The starting design is a 93-residue minibinder that sets its second and third helices against a loop-rich patch of a C40 family peptidase from Vibrionaceae. All structures and effects here are computed, and none has been checked by experiment.

Target sequence: MISFAKQYLGTRYVWGGITPKGFDCSGFIQYVYKHFDIYIPRTTASYTQLFDKSIPLKKAKVGDLIIFTGTNLKIRKPGHAGIITEVKPGILKFIHSSSSKKHFGVTETSYYQSGYPKRFLTVIQMPNPSKREP

Starting design: NLYEELVEKIDKLIEEGDYNVAKAMNLGMDVILEKYKELDDDYKEFDELYAEFLIFPEEVGEQLGGQYQVSEELFKAVSKRIEEIVAKVLALQ

Backbone model:
Amino acid sequence: MISFAKQYLGTRYVWGGITPKGFDCSGFIQYVYKHFDIYIPRTTASYTQLFDKSIPLKKAKVGDLIIFTGTNLKIRKPGHAGIITEVKPGILKFIHSSSSKKHFGVTETSYYQSGYPKRFLTVIQMPNPSKREP
Amino acid sequence: NLYEELVEKIDKLIEEGDYNVAKAMNLGMDVILEKYKELDDDYKEFDELYAEFLIFPEEVGEQLGGQYQVSEELFKAVSKRIEEIVAKVLALQ
């Protein structure tokens, strides 16, 4: 899953984008998980459907979905998300399609060295793709 | 100039009856990012306008469930706001 997602590093951010020609936040997440037969809703607003699978950040694993607020910290509902790519003591990285002026596209972010901890809502325990398909 | 090109592209969407606000947002962002190349990374007035511009995708997307096709009236109102923000960005020095 992660190696597949990383093939799209640098793909431009496009509002409404759901393909490698350009992705928005939820379009990228949906594209990656769909490749592994995992359903994700089209919009971040609909990610509340997944909250029954929430786990603590300390239990997050590679391939899990990390969910953030939008830029208004007072509004504690889904507005952005990423796919966790690395978890080690003091290290968490995620891949996402960002509308930030510096990246404006698919990038990998180091969680603890970013502004994202203030926007953190939850981690969703995602089904791991079968490691060995028969 | 970039502003006139933006207005022309948006007018073409209107002529075609293609009231897709995501297309208008992407066109406006192309101009904003081109201007960004000329500015300092910590230019506060740019950052404020950039944040103002990003409000549209969050508000429109949530209300429409990720559907960006809207009425002609709403498309024109959104497009006017986009053009106003872009004009302010292009005026930055």
């Amino acid at each position: 899953m992660i190696s597949f997602a990383k093939q799209y590093l640098g793909t431009r951010y496009v509002w409404g984008g759901i393909t490698p020609k350009g992705f928005d936040c939820s379009g990228f997440i949906q594209y990656v998980y769909k490749h592994f037969d995992i359903y994700i809703p089209r919009t971040t607003a609909s990610y509340t459907q997944l909250f029954d699978k929430s786990i603590p950040l300390k239990k997050a694993k590679v391939g899990d979905l990390i969910i953030f607020t939008g830029t208004n910290l007072k509004i504690r509902k889904p507005g952005h998300a990423g796919i966790i790519t690395e978890v080690k003591p003091g290290i968490l990285k995620f891949i996402h399609s960002s509308s930030s002026k510096k990246h404006f596209g698919v990038t990998e972010t180091s969680y603890y060295q970013s502004g994202y901890p203030k926007r953190f809502l939850t981690v969703i325990q995602m089904p791991n793709p079968s490691k060995r398909e028969p | 100039n970039l502003y006139e090109e933006l207005v022309e592209k948006i007018d073409k969407l209107i002529e075609e009856g293609d009231y897709n606000v995501a297309k208008a947002m992407n066109l406006g962002m192309d101009v904003i990012l081109e201007k960004y190349k000329e500015l300092d990374d910590d230019y506060k007035e740019f950052d404020e306008l950039y944040a103002e511009f990003l409000i549209f995708p969050e508000e429109v997307g949530e209300q429409l469930g990720g559907q960006y096709q809207v009425s002609e009236e709403l498309f024109k109102a959104v497009s006017k706001r986009i053009e106003e923000i872009v004009a302010k960005v292009l005026a930055l020095q």

The binder's A22, M25, N26, M29, F53, L54 and P57 gather around the target's W15. Nearby, binder residues Y36, F46 and Y50 lie against the target's K101, while D47 forms a salt bridge with it. Another salt bridge joins the binder's D30 to the target's R12. Every substitution below is made in the binder and compared with the working design, the best one so far.

The first candidate is E62D+G65Y. E62, in helix 3, rests on the target's A45, and the loop residue G65 grazes the target's T43. Predicted affinity rises, and this becomes the working design. The shorter D62 only brushes A45, while Y65 lightly touches the target's W15 and T43. Such faint contacts do not explain the gain.

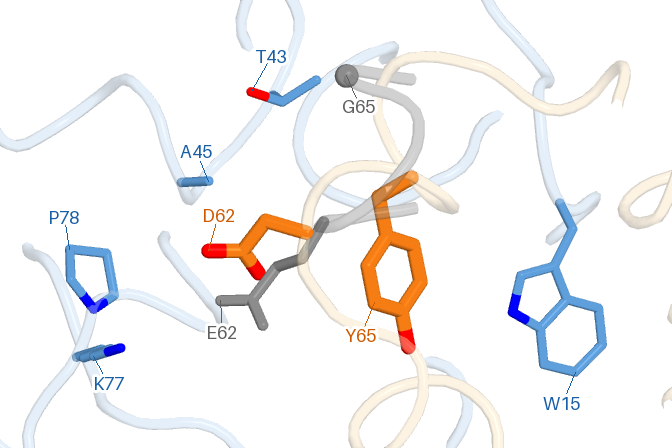
E62D+G65Y near the target's W15, T43 and A45, with old side chains gray, new ones orange and target residues blue. Only one of the repeated predictions is pictured each time, with dashes for its possible hydrogen bonds; the discussion ignores those that don't recur across predictions.

M29Q+D62E replaces a helix 2 methionine lying against the target's W15 and F104, and restores glutamate where D62 skims the target's A45. The pair is expected to hurt badly. Q29 keeps both neighbors and hydrogen-bonds to W15, but E62 finds no lasting partner. The binder's Y50 also loses contact with the target's S100 and its hydrogen bond to the K101 backbone. Either substitution could be responsible.

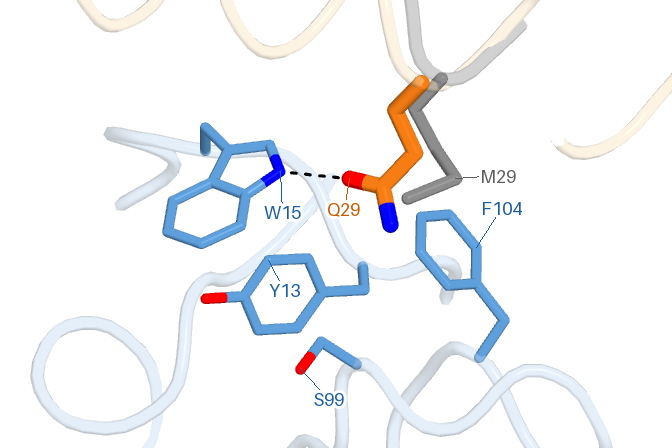
M29Q beside the target's W15 and F104.

In N26A+L54Q, the outgoing helix 2 asparagine touches the target's V14 and W15 and hydrogen-bonds to the W15 backbone. L54, in helix 3, sits against the target's W15 and S99. Predicted affinity falls sharply, and no reliable pose emerges. Alanine cannot make the side-chain hydrogen bond, and glutamine brings a polar group to a greasy contact, so both may contribute.

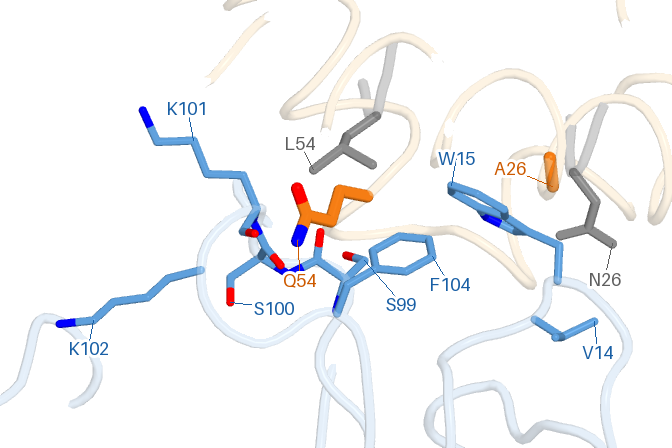
N26A+L54Q overlaid on the working design's pose, near the target's V14, W15 and S99.

N26L+I55E changes the same asparagine, along with a helix 3 isoleucine that just reaches the target's T71. Again the predicted loss is large, with the binder's placement uncertain. Leucine is roughly the size of asparagine but lacks its amide, which suggests that filling the space is not enough. The new charge at 55 may also matter.

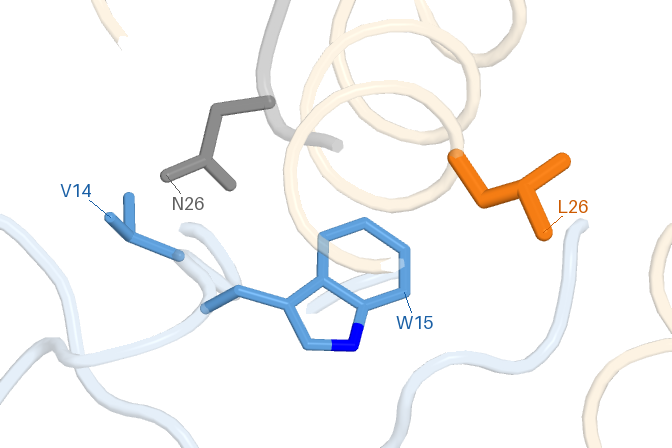
N26L overlaid on the working design's pose, beside the target's V14 and W15.

M29Q+L54Q puts glutamine in place of two hydrophobic residues that flank the target's W15. This is expected to hurt a great deal. Q29 hydrogen-bonds to W15 and Q54 to the target's S99, but the pose shifts, position 54 leaves W15, and the binder's Y50 loses its bond to the target's K101 backbone. New hydrogen bonds may not repay the packing they displace.

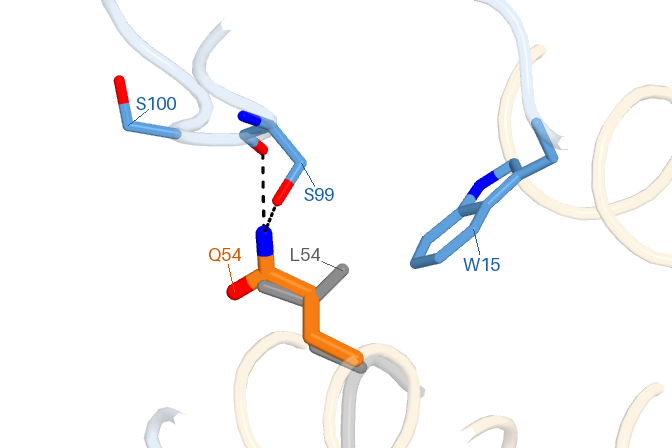
L54Q with the target's W15, S99 and S100.

Next comes A22E+M25R, at two helix 2 positions that both press on the target's W15. Predicted affinity drops steeply, and the model cannot settle on a pose. Charged groups are costly to pull out of water, a plausible problem when they crowd a tryptophan ring.

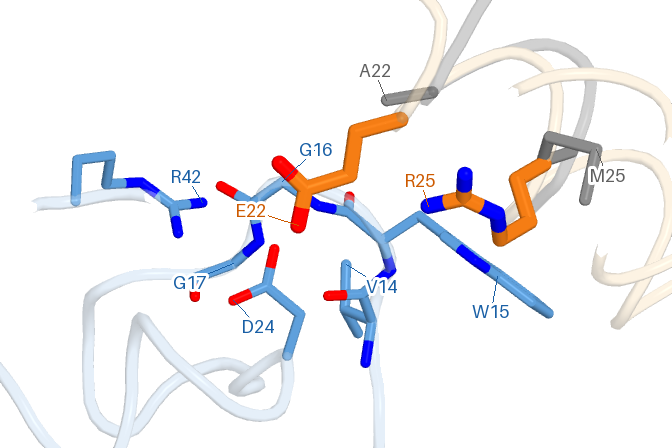
A22E+M25R overlaid on the working design's pose, around the target's V14, W15 and G16.

N26D+F53L alters the asparagine bonded to the target's W15 backbone and a helix 3 phenylalanine that touches W15. The result is a large fall in predicted affinity, without a dependable pose. Aspartate keeps the shape of asparagine but cannot donate a hydrogen bond, and leucine offers less surface than phenylalanine. All three replacements of N26 remove its amide, though each comes with a second change.

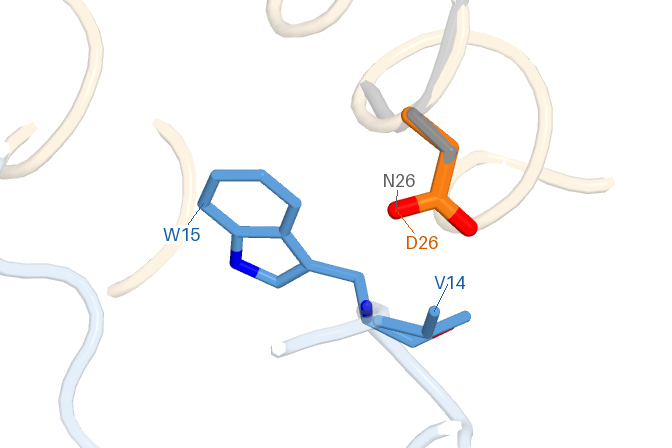
N26D overlaid on the working design's pose, next to the target's V14 and W15.

With D30Q+F46Y, the residues replaced are the helix 2 aspartate paired with the target's R12 and a helix 3 phenylalanine against the target's K101. This candidate is expected to hurt severely, and its position on the target is unresolved. Neutral glutamine cannot form the salt bridge, although the added hydroxyl at 46 could be at fault too.

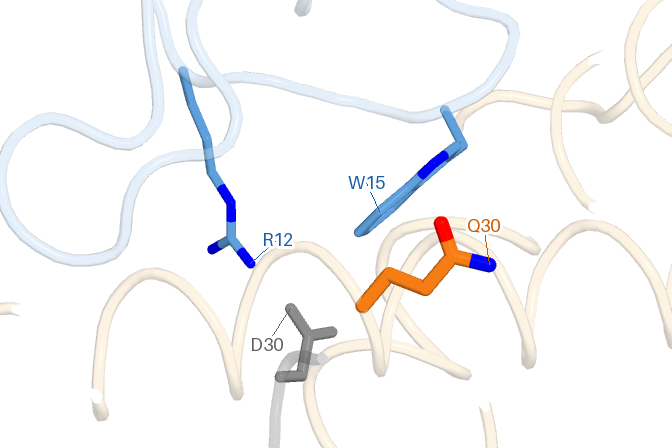
D30Q overlaid on the working design's pose, with the target's R12 and W15.

D30A+E48A changes the partner of the target's R12 again, this time with a helix 3 glutamate that has no consistent target contact. Predicted affinity plunges, and no convincing complex forms in the model. Since E48 lies outside the interface, the missing salt bridge is the likelier cause.

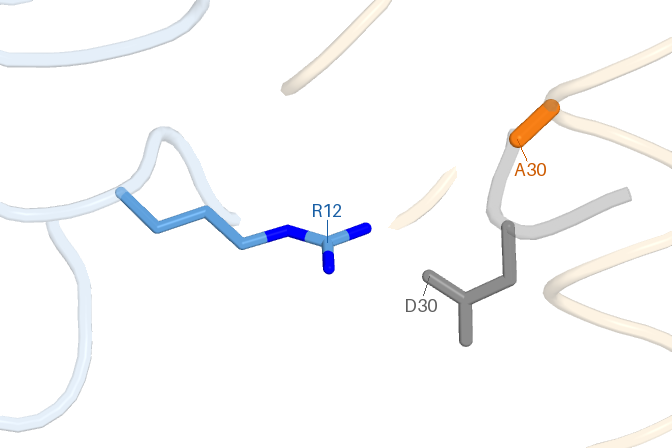
D30A overlaid on the working design's pose, opposite the target's R12.

A22V+L54R returns to the target's W15, which both old residues touch, with L54 also reaching the target's S99. It is expected to hurt heavily and yields no trustworthy pose. Valine is bulkier than alanine and less comfortable in a helix, while arginine puts a long, charged side chain in a nonpolar contact. Either could disturb the fit.

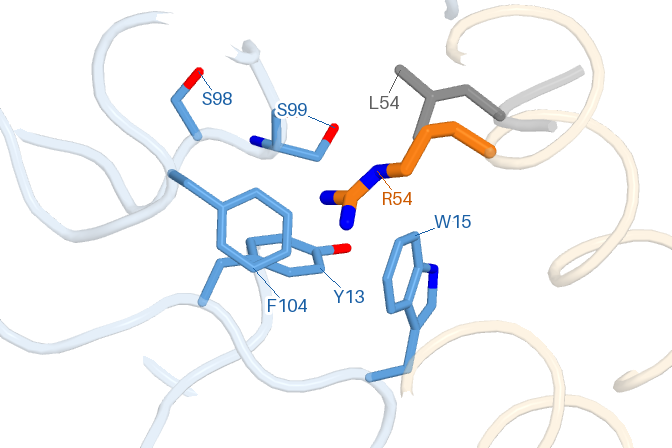
L54R overlaid on the working design's pose, near the target's W15, S99 and F104.

In L33F+D62Q, the helix 2 leucine lies on the target's F104, and the aspartate skims the target's A45. Predicted affinity falls a long way, leaving the binding mode unclear. A rigid ring may not fit where leucine does, but the longer side chain at 62 is also a suspect.

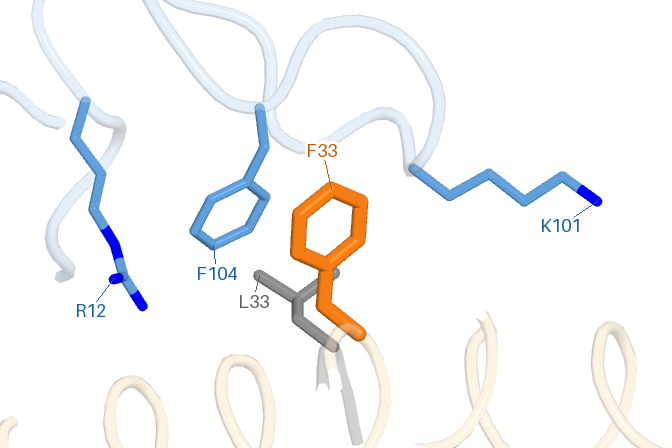
L33F overlaid on the working design's pose, among the target's R12, K101 and F104.

M29Q+P57Q replaces the methionine on the target's W15 and F104, plus a helix 3 proline that has no stable target contact in the working design. Predicted affinity rises sharply, and the pair is carried forward. Q29 now touches only F104, while Q57 and the binder's V21 meet W15. The binder's L33 gains the target's K101, and L54 gains T71. In exchange, F53 leaves W15, and Y50 loses S100 and its bond to the K101 backbone.

Proline lacks the backbone NH that a helix uses for hydrogen bonding, so removing it may let helix 3 settle differently. M29Q appears in two earlier, poorer candidates, which points toward P57Q or the combination, but neither is tested alone.

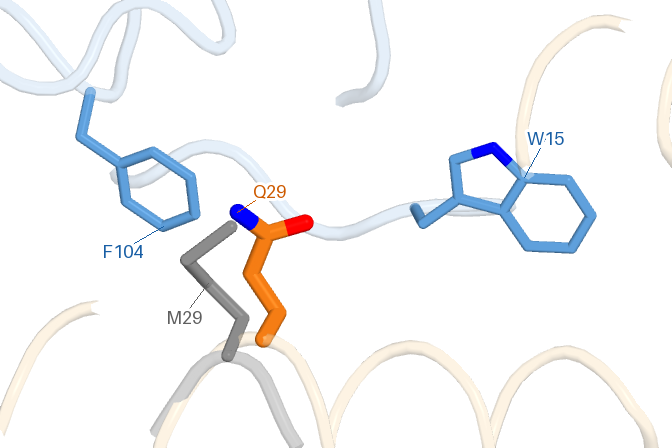
M29Q alongside the target's W15 and F104.

Y36A+I55R changes a helix 2 tyrosine on the target's K101 and an isoleucine that now nestles against the target's T71 and N72. The pair is expected to hurt. A36 no longer holds a target contact, and R55 only grazes T71. The binder's V21, L54 and E58 also lose contacts with the target's W15, T71 and G70, respectively. Thinner packing on both sides of the site probably explains the decline.

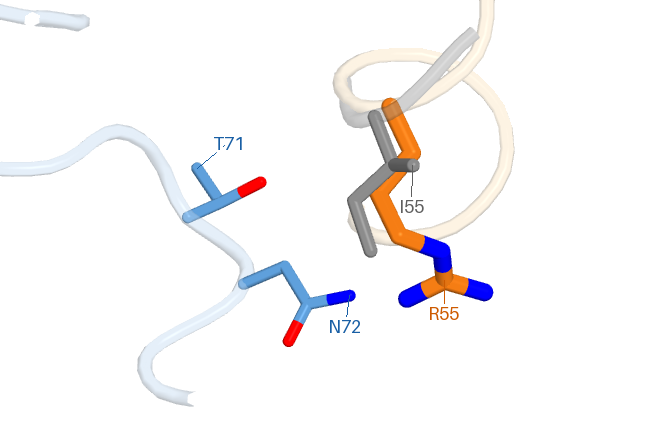
I55R at the target's T71 and N72.

Y65G+Y68D swaps two loop tyrosines. Y65 brushes the target's T43, A45 and S46, while Y68 lies on the target's W15 and G16 and hydrogen-bonds to R42. Predicted affinity holds about level, and the working design stays. G65 and D68 make only glancing contacts, but the binder's V60 reaches W15 and the Q57 backbone hydrogen-bonds to it. These gains may offset the lost rings.

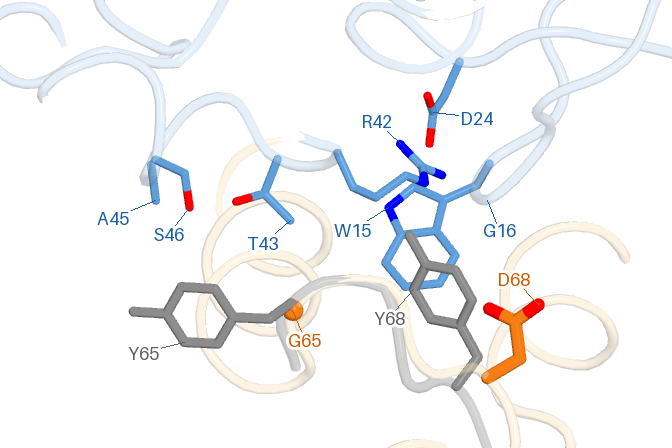
Y65G+Y68D near the target's W15, G16, R42 and T43.

For L33M+E58D, the old leucine touches the target's K101 and F104. E58, in helix 3, lies along the target's G70 and T71, hydrogen-bonding to both the backbone and side chain of T71. Little change is expected, and the pair is not adopted. Flexible M33 keeps both of leucine's partners, and the shorter D58 retains the backbone bond, which may be enough to preserve the fit.

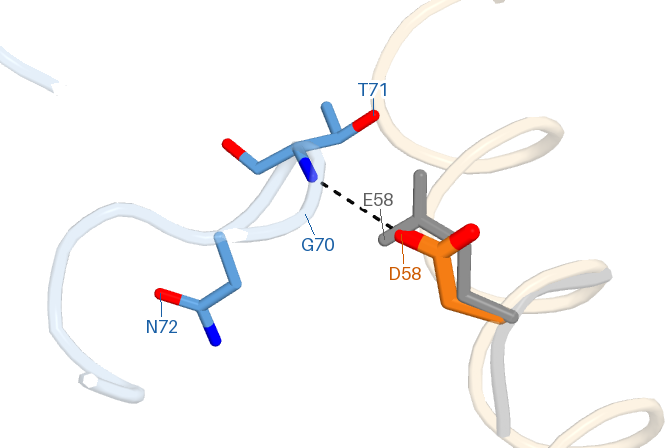
E58D beside the target's G70, T71 and N72.

A22H+D62E enlarges the alanine on the target's W15 and the aspartate now resting on the target's A45. Predicted affinity falls. H22 still touches W15, and E62 forms a salt bridge with the target's K77, so the contacts give no clear reason. Histidine may be too bulky here, or a shorter acid may suit 62 better.

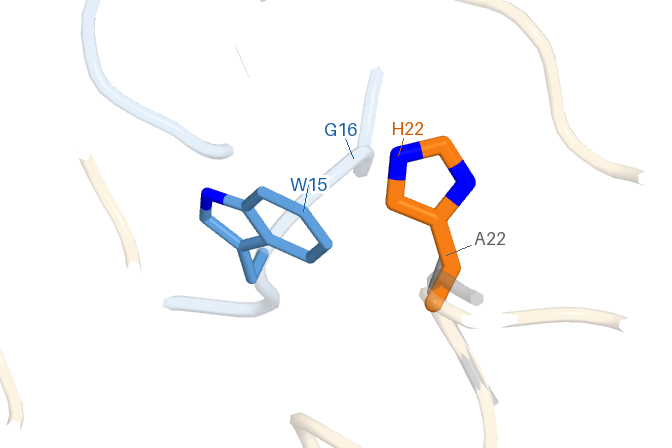
A22H against the target's W15 and G16.

The best design overall carries M29Q+P57Q+E62D+G65Y. Its modelled interface is confident, and its predicted affinity is far above that of the starting design.

Final design: NLYEELVEKIDKLIEEGDYNVAKAMNLGQDVILEKYKELDDDYKEFDELYAEFLIFQEEVGDQLYGQYQVSEELFKAVSKRIEEIVAKVLALQ

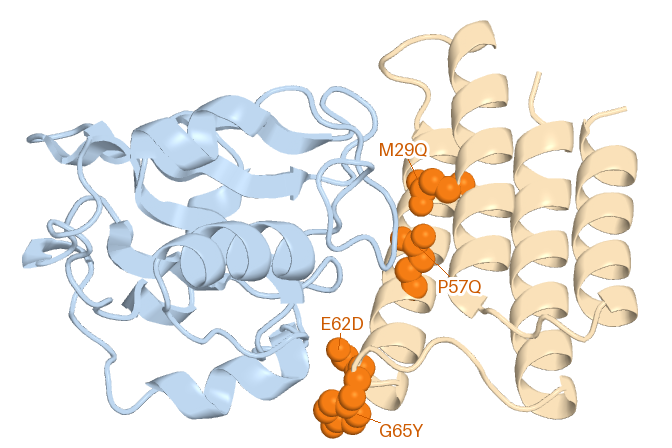
The final complex, with the target pale blue, the binder pale orange and side chains that differ from the start as orange spheres.

For this target, the predictions favor a close, uncharged cradle around its W15: the binder's V21, small A22, hydrophobic M25 and Q57, with the N26 amide bonded to the W15 backbone. They favor an acid at binder position 30 for the target's R12, and leucine or methionine at 33 for its F104. The target's K101 is best left surrounded by the binder's aromatic Y36, F46 and Y50, the D41 backbone and the acidic D47. Near the target's T71, the preferred binder residues are nonpolar at 54 and 55 and acidic at 58.

Glutamine at binder position 29 is favored only alongside Q57 in place of proline, while the loop tyrosines at 65 and 68 appear replaceable. With the caution that every substitution comes in a pair, the predictions argue against losing the N26 amide or the D30 charge, enlarging 22 or 62, and placing charged or polar side chains at 25 or 54.